The target is a small secreted protein from the fungal family Botryosphaeriaceae, and the sequence used here may be just one domain of it. Its binding site combines short helical stretches with loops rich in glycine, alanine and serine, small residues that leave the backbone accessible.

Target sequence: MKFFSTAITTAVLGLFIASSAAAPAEALEARDDCVVNAKIISDWSEDGLRRYRIAFSTTKSGVDMKSAACTYWHQADPATNCASSSNNVACYHSTAEDSWVVDENEVAGPAGKSIVDCMVKNFITTFAGNTGCRAG

The starting design was a helical minibinder of 66 residues: DDEEDAEFEAEIDALVAAGATRAELIALKNEYLDQFKEYRDRYGKDSPEVEEVIRKLEIIIAAILN

This is the structural model for those sequences.
Amino acid sequence: MKFFSTAITTAVLGLFIASSAAAPAEALEARDDCVVNAKIISDWSEDGLRRYRIAFSTTKSGVDMKSAACTYWHQADPATNCASSSNNVACYHSTAEDSWVVDENEVAGPAGKSIVDCMVKNFITTFAGNTGCRAG
Amino acid sequence: DDEEDAEFEAEIDALVAAGATRAELIALKNEYLDQFKEYRDRYGKDSPEVEEVIRKLEIIIAAILN
Repeated sequence: MKFFSTAITTAVLGLFIASSAAAPAEALEARDDCVVNAKIISDWSEDGLRRYRIAFSTTKSGVDMKSAACTYWHQADPATNCASSSNNVACYHSTAEDSWVVDENEVAGPAGKSIVDCMVKNFITTFAGNTGCRAG
Repeated sequence: DDEEDAEFEAEIDALVAAGATRAELIALKNEYLDQFKEYRDRYGKDSPEVEEVIRKLEIIIAAILN
């Protein structure tokens, strides 16, 4: 019943536009339908490692996205569970992306990609739970 | 190399079967990451020495993420 947690890999692009037009009595306050996202938006080589840029976003107002990207992403639980190296980490707000981003290096090749994929999955799951939003 | 990779994978599998914790496997991964950095600086990032360490890292990381 509550089980679509395991592998939500379907990229539901952000905006959950509840049918605000079909409002019998209640559904009007679309209200607390919100989405959180973290995704790899680019990657490149740096010093024999692979550098990944992850962008973070949410449709929920009032969320501290700086802390989500710059603190939660690097906290021991997500990184430790995914064997992250957290090498040469940079965290900043990107005006071009209109979002907070993290750049970090991992080992090159499929292993490093698996680490980042693991971190994205774990982060989205935790962030969705903490905000009450759906994973994107 | 194929045979060495299979031997290394068997060693990792044996560690897991003997009860190696996730933290212990991550510590092992960090040892090989340090070896990667040393070999990269000494032999170059495209060297066979680095390639071998990367293959070992692949095996260890796969065990951690399983």

The binder's second helix ran from target Thr80, Asn81 and Ala83 across to target Asp47, Gly48 and Leu49. Its third helix lay against target Cys82 and a helical patch between Pro110 and Cys118. Each mutant was made from the best design so far and compared with it. All structures and binding effects here were computed, not measured, and could be mistaken.

## Mutant 1: F36Y and V53L

Modeling suggested that, with F36Y and V53L, the binder lost affinity for the target. Binder Phe36, on the second helix, had rested against target Gly48 and Leu49, while Val53, on the third, had no consistent contact. Tyrosine adds a hydroxyl that may have been awkward to accommodate, but the mutant could not be placed reliably, and either substitution could have been responsible.

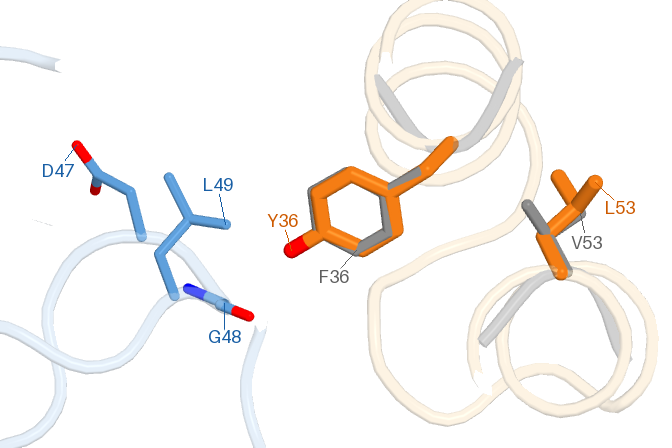
F36Y and V53L laid onto the earlier design's pose near target Asp47, Gly48 and Leu49, with old side chains gray, new ones orange and target residues blue. The close-ups each come from a single predicted structure, whose polar contacts are dashed; the discussion ignores those that don't recur across predictions.

## Mutant 2: L57F

Next came L57F, and predicted affinity worsened. Binder Leu57, on the third helix, had only grazed target Val107. A larger hydrophobic group can close such a gap, but the phenylalanine mutant had no dependable binding mode. The rigid ring may have been the wrong shape for the space.

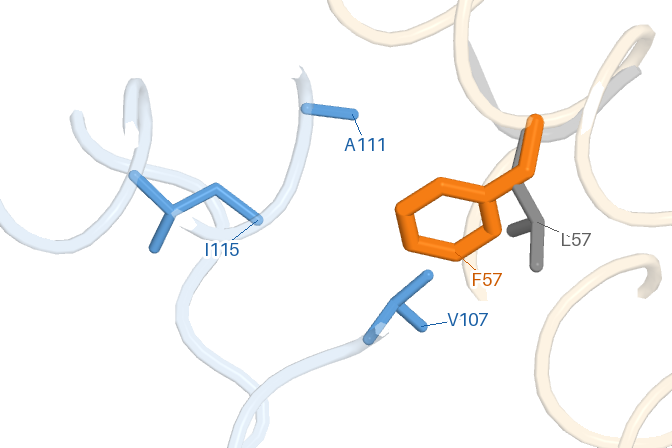
L57F beside target Val107, Ala111 and Ile115.

## Mutant 3: K37Q and R40H

The mutant carrying K37Q and R40H was predicted to bind more weakly than the best design so far. On the binder's second helix, Lys37 had brushed target Asn87, and Arg40 had lain against target Asp47 and hydrogen bonded to its backbone. Histidine is shorter and may not have reached, although the uncertain placement and paired substitutions left the cause open.

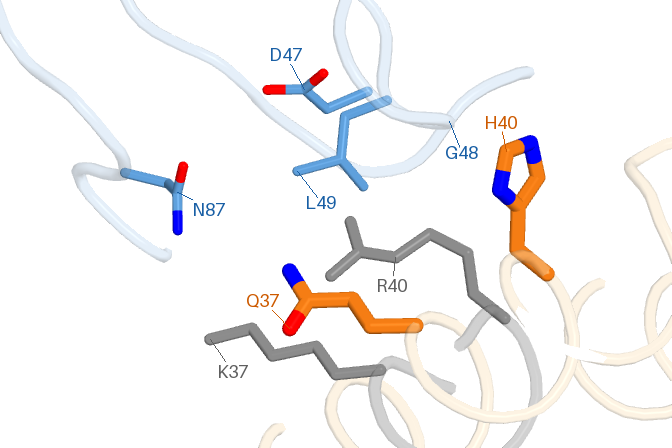
R40H and K37Q near target Asp47, Gly48, Leu49 and Asn87.

## Mutant 4: L33N

Relative to the best design so far, L33N weakened the modeled interaction. At this position on the binder's second helix, leucine and asparagine both made only glancing contact with target Ser85, so the contacts did not explain the loss. One possibility is asparagine's lower tendency to form a helix.

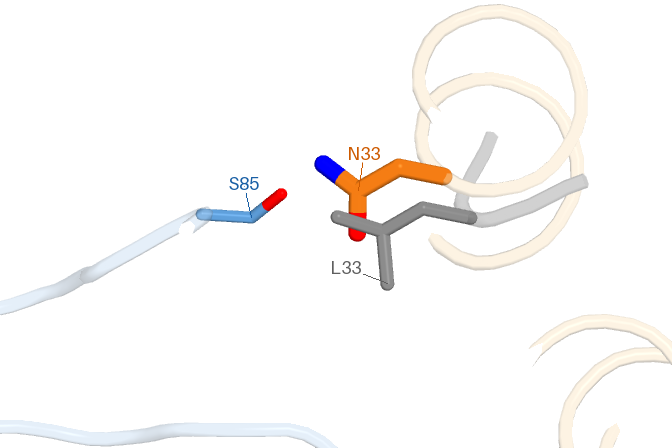
L33N next to target Ser85.

## Mutant 5: I61L

With I61L, the calculations suggested that the binder lost affinity. Binder Ile61, on the third helix, had nestled against target Ala111 and Ile115, whereas the leucine mutant could not be positioned with confidence. The two side chains are equal in size but branch at different carbons, so this patch probably cared about shape as well as hydrophobicity.

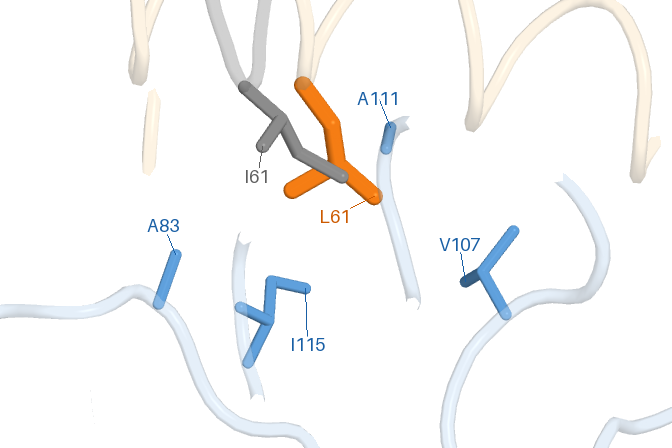
I61L among target Ala83, Val107, Ala111 and Ile115.

## Mutant 6: L57K and L65I

L57K and L65I were tried together, and predicted affinity fell. Binder Leu57 had skimmed target Val107, and Leu65, near the end of the third helix, had sat against target Cys82, Ser114, Ile115 and Cys118. No trustworthy complex emerged. Either a charge beside the valine or altered branching at position 65 could have disturbed this largely nonpolar face.

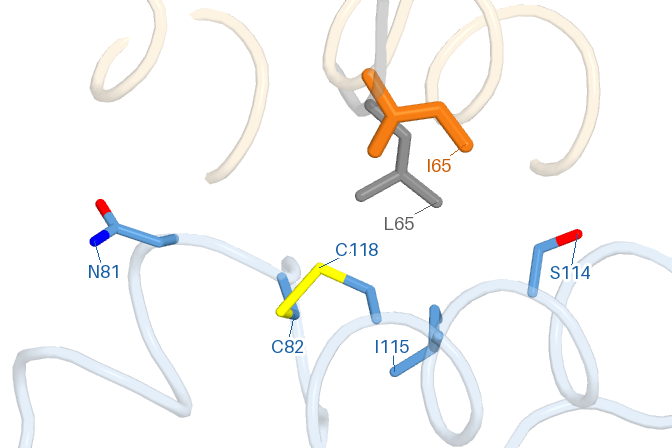
L65I laid onto the earlier design's pose, with target Asn81, Cys82, Ser114, Ile115 and Cys118.

## Mutant 7: V16I and F36M

The V16I and F36M mutant was predicted to be a much stronger binder and became the best design so far. Position 16, on the binder's first helix, made no lasting target contact before or after. Met36 kept phenylalanine's contact with target Leu49 but not the one with Gly48. The contacts did not account for so large a gain. Flexible methionine may have settled more comfortably, or Ile16 may have steadied the fold.

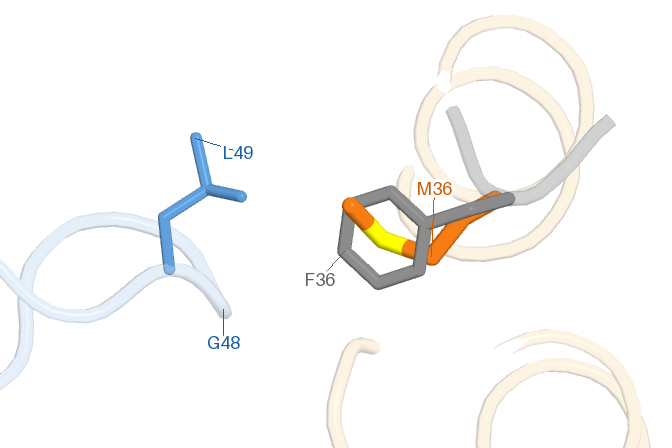
F36M beside target Gly48 and Leu49.

## Mutant 8: E58N

E58N made the computed interaction stronger and was carried forward. Glu58, on the binder's third helix, had simply leaned on target Ala111. Asn58 hydrogen bonded to the backbone of target Ala108 and Ala111 and fitted against Gly109 and Ala111. Its short, neutral amide can both donate and accept hydrogen bonds, which probably suited this exposed backbone.

The helix also gained contacts from binder Ile54 to target Ala108 and from binder Ile61 to target Val107. Binder Ile26 and Lys45 lost theirs with target Ala83 and Gly48, respectively.

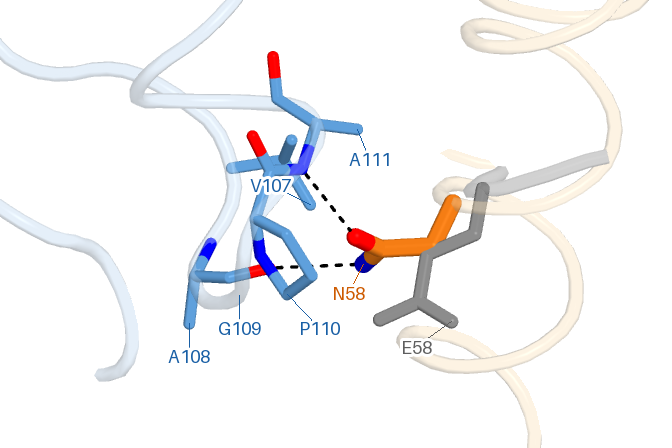
E58N against the target stretch from Val107 to Ala111.

## Mutant 9: E38A

Modeling suggested that the binder retained about the same affinity with E38A. Neither glutamate nor alanine at this second-helix position engaged the target consistently, so there was presumably little to gain or lose. The substitution was not kept.

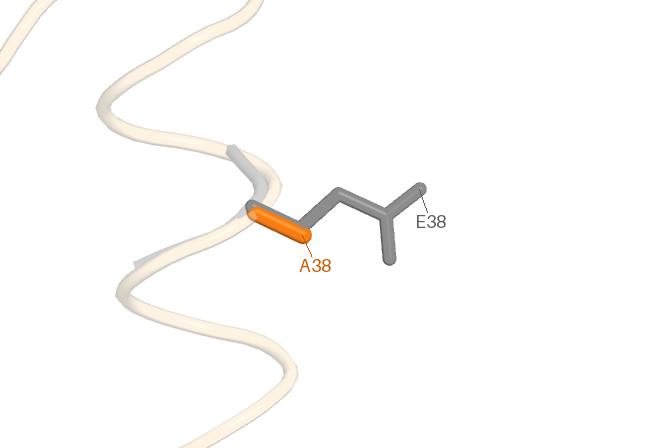
E38A, with no target residue close enough to be drawn.

## Mutant 10: I26Q and M36L

I26Q and M36L followed, and predicted affinity dropped sharply. Binder Ile26, on the second helix, had pressed against target Thr80, but glutamine only brushed Thr80 and Ala83. Leu36 made faint contact with target Gly48 and Leu49, where methionine had sat firmly on Leu49. Binder Arg22 also lost its hydrogen bond to the backbone of target Asn81. The helix seemed to have loosened at two separate places, though neither substitution could be singled out.

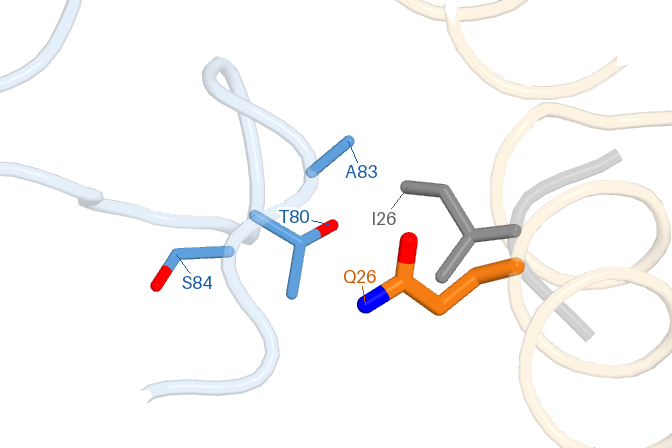
I26Q near target Thr80, Ala83 and Ser84.

## Mutant 11: I54Y and L57S

The mutant with I54Y and L57S was expected to bind far more weakly than the best design so far. Binder Ile54 and Leu57 had covered target Ala108 and Val107, respectively, and the mutant's position on the target was uncertain. Tyrosine may have crowded the loop, or small, polar serine may have left the valine uncovered.

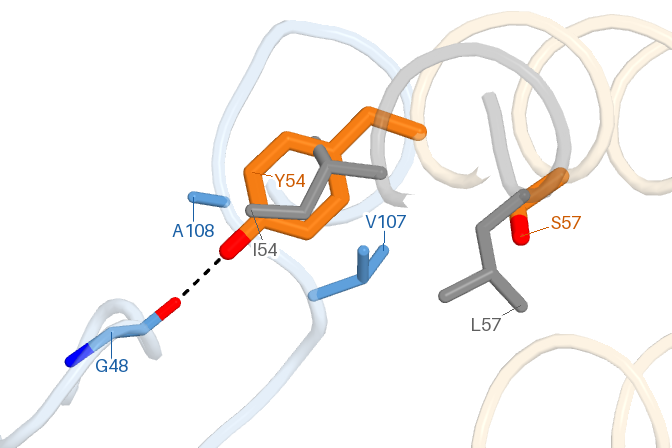
I54Y and L57S near target Gly48, Val107 and Ala108.

## Mutant 12: L33Y and M36F

Together, L33Y and M36F strengthened the predicted interaction, and both were carried forward. Binder Leu33 had just reached target Leu49 and Ser85, whereas Tyr33 lay properly against Ser85. The restored Phe36 covered target Gly48 as well as Leu49. Binder Lys45 regained contact with Gly48, while Arg40 no longer lay closely against target Asp47.

Flat rings can cover shallow loop surfaces well, which may explain the gain, but their contributions were not separated. Methionine was evidently not essential at position 36.

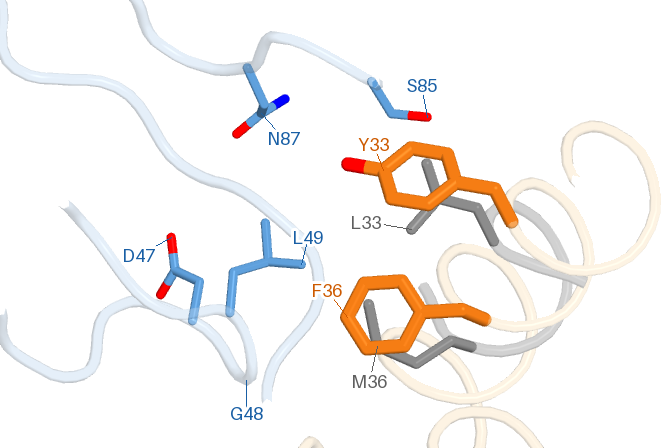
M36F and L33Y with target Asp47, Gly48, Leu49, Ser85 and Asn87.

## Mutant 13: N58F

With N58F, modeling suggested that the binder lost a great deal of affinity. Phe58 touched target Pro110 and Ala111 but could not replace asparagine's hydrogen bonds to the backbone of Ala108 and Ala111. The contacts from binder Ile54 to target Ala108 and binder Ile61 to target Val107, which had arrived with Asn58, also disappeared. Asparagine therefore seemed to help seat the whole third helix.

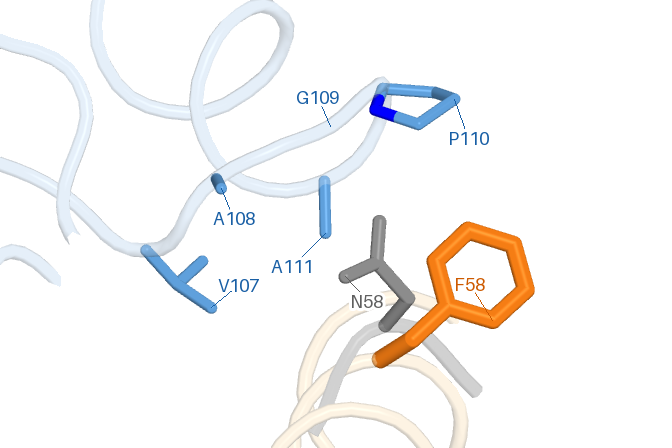
N58F against the target stretch from Val107 to Ala111.

## Mutant 14: Y33R and K45E

Next were Y33R and K45E. Predicted affinity was roughly maintained, and neither was kept. Binder Arg33 had less contact with target Ser85 than tyrosine did. In the binder's loop, Glu45 preserved lysine's contacts with target Asp47 and Gly48 and added a hydrogen bond to the Gly48 backbone, but brought a negative charge close to Asp47. These gains and losses may have canceled.

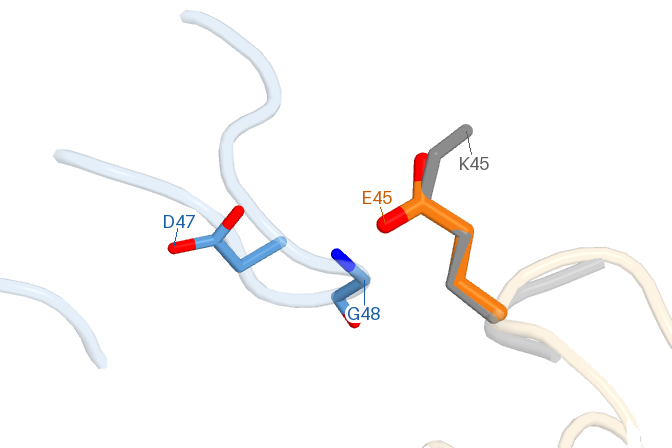
K45E beside target Asp47 and Gly48.

## Mutant 15: K29W

The K29W mutant was a far weaker binder in the predictions than the best design so far. Lys29, on the binder's second helix, had lain along target Ala83 and hydrogen bonded to both its backbone and Ser85. Tryptophan lost these bonds and only grazed the two residues. The loop appeared to need a slender side chain with a hydrogen-bonding tip more than it needed bulk.

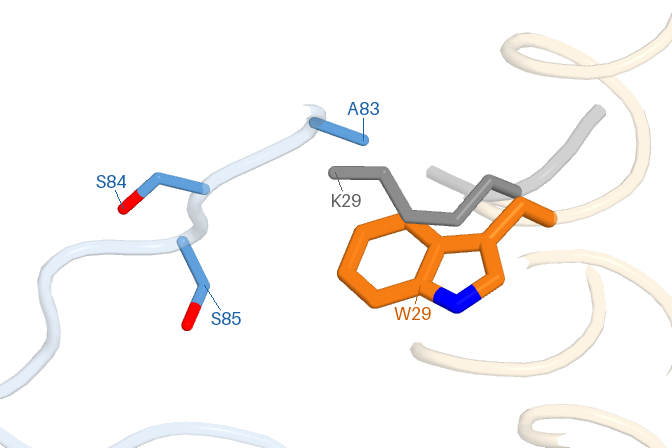
K29W next to target Ala83, Ser84 and Ser85.

## Mutant 16: F36T

Compared with the best design so far, F36T weakened the modeled interaction. Binder Phe36 had covered target Gly48 and Leu49, but threonine, probably too short, kept no regular target contact. Binder Arg40 picked up a contact with Leu49, apparently not enough to compensate, and binder Ile61 lost touch with target Val107.

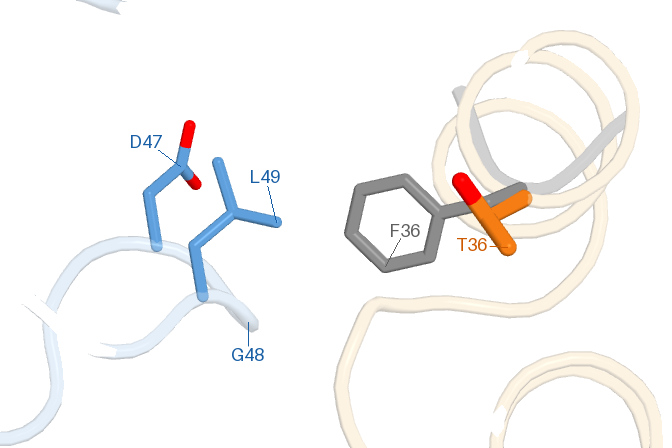
F36T near target Asp47, Gly48 and Leu49.

## Mutant 17: F36Y and L65F

The calculations suggested that F36Y and L65F cost the binder affinity. Binder Tyr36 stayed on target Leu49 and hydrogen bonded to the Asp47 backbone, but Arg40 lost its own bond there, and both positions 36 and 45 lost contact with target Gly48. Binder Phe65 added target Cys118 to leucine's contacts with Cys82, Ser114 and Ile115. Tyrosine may merely have displaced an existing hydrogen bond, though the larger ring at position 65 could also have been responsible.

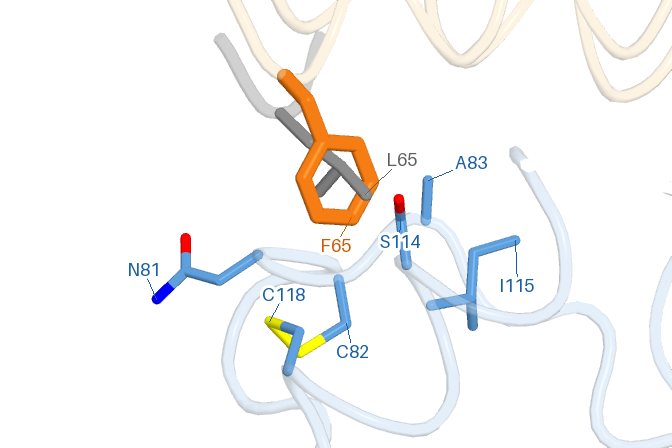
L65F among target Asn81, Cys82, Ala83, Ser114, Ile115 and Cys118.

## Mutant 18: N30D and L65E

N30D was paired with L65E, and predicted affinity worsened. Position 30, on the binder's second helix, only skimmed target Ser85 either way. Glu65 traded leucine's snug fit against target Cys82, Ser114 and Ile115 for faint contact with Ala111, Ser114 and Ile115, and binder Ile61 lost target Val107. A charge on this mostly nonpolar patch was the likelier cause, although it was not tested alone.

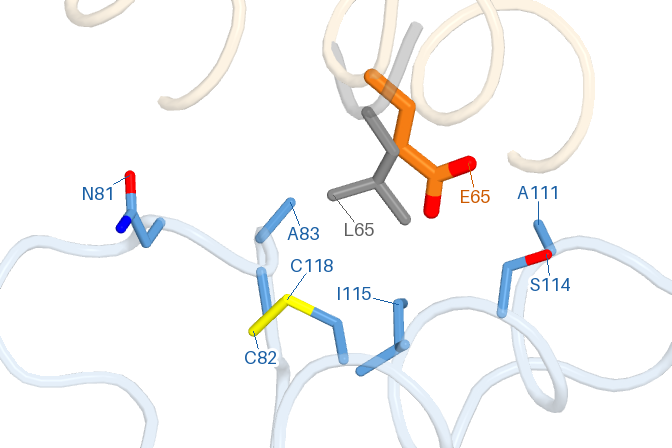
L65E among target Asn81, Cys82, Ala83, Ala111, Ser114, Ile115 and Cys118.

## What this target wants

The best design overall was mutant 12, which differed from the start by V16I, L33Y and E58N. Its interface was modeled with confidence, and it was predicted to bind far better than the starting design.

Final sequence: DDEEDAEFEAEIDALIAAGATRAELIALKNEYYDQFKEYRDRYGKDSPEVEEVIRKLNIIIAAILN

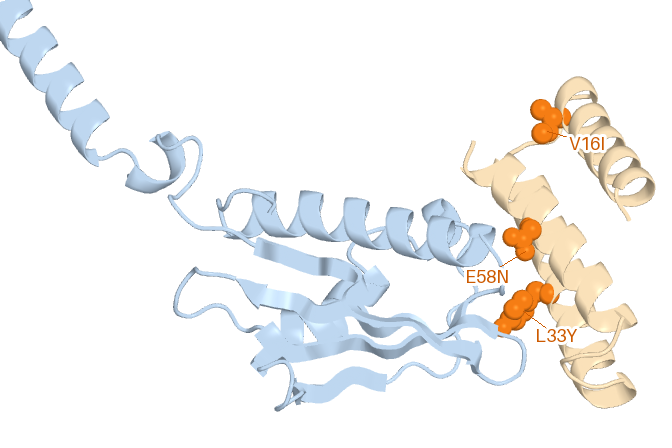
The final complex, with the target pale blue, the binder pale orange and side chains that differ from the start shown as orange spheres.

The predictions favored a binder that hydrogen bonds to the target's exposed backbone. The clearest cases were a short amide, binder Asn58, at target Ala108 and Ala111, and a long, slender donor, binder Lys29, at target Ala83 and Ser85. Binder Arg22 and Arg40 made further backbone bonds at target Asn81 and Asp47.

Around those bonds, the models favored closely fitted aliphatic side chains. Binder Ile54, Leu57, Ile61 and Leu65 covered target Ala108, Val107, Ile115 and Cys82, while binder Ile26 and Ile64 met target Thr80 and Ala83. Position 36 did best with phenylalanine or methionine over target Leu49. Tyr33 fitted against target Ser85, although arginine was tolerated there alongside K45E.

The predictions argued against bulky rings at binder positions 29, 57 and 58, a short side chain at 36, asparagine at 33, and even leucine in place of Ile61. Less directly, since the evidence came from paired substitutions, they also disfavored polar or charged side chains at positions 26, 57 and 65.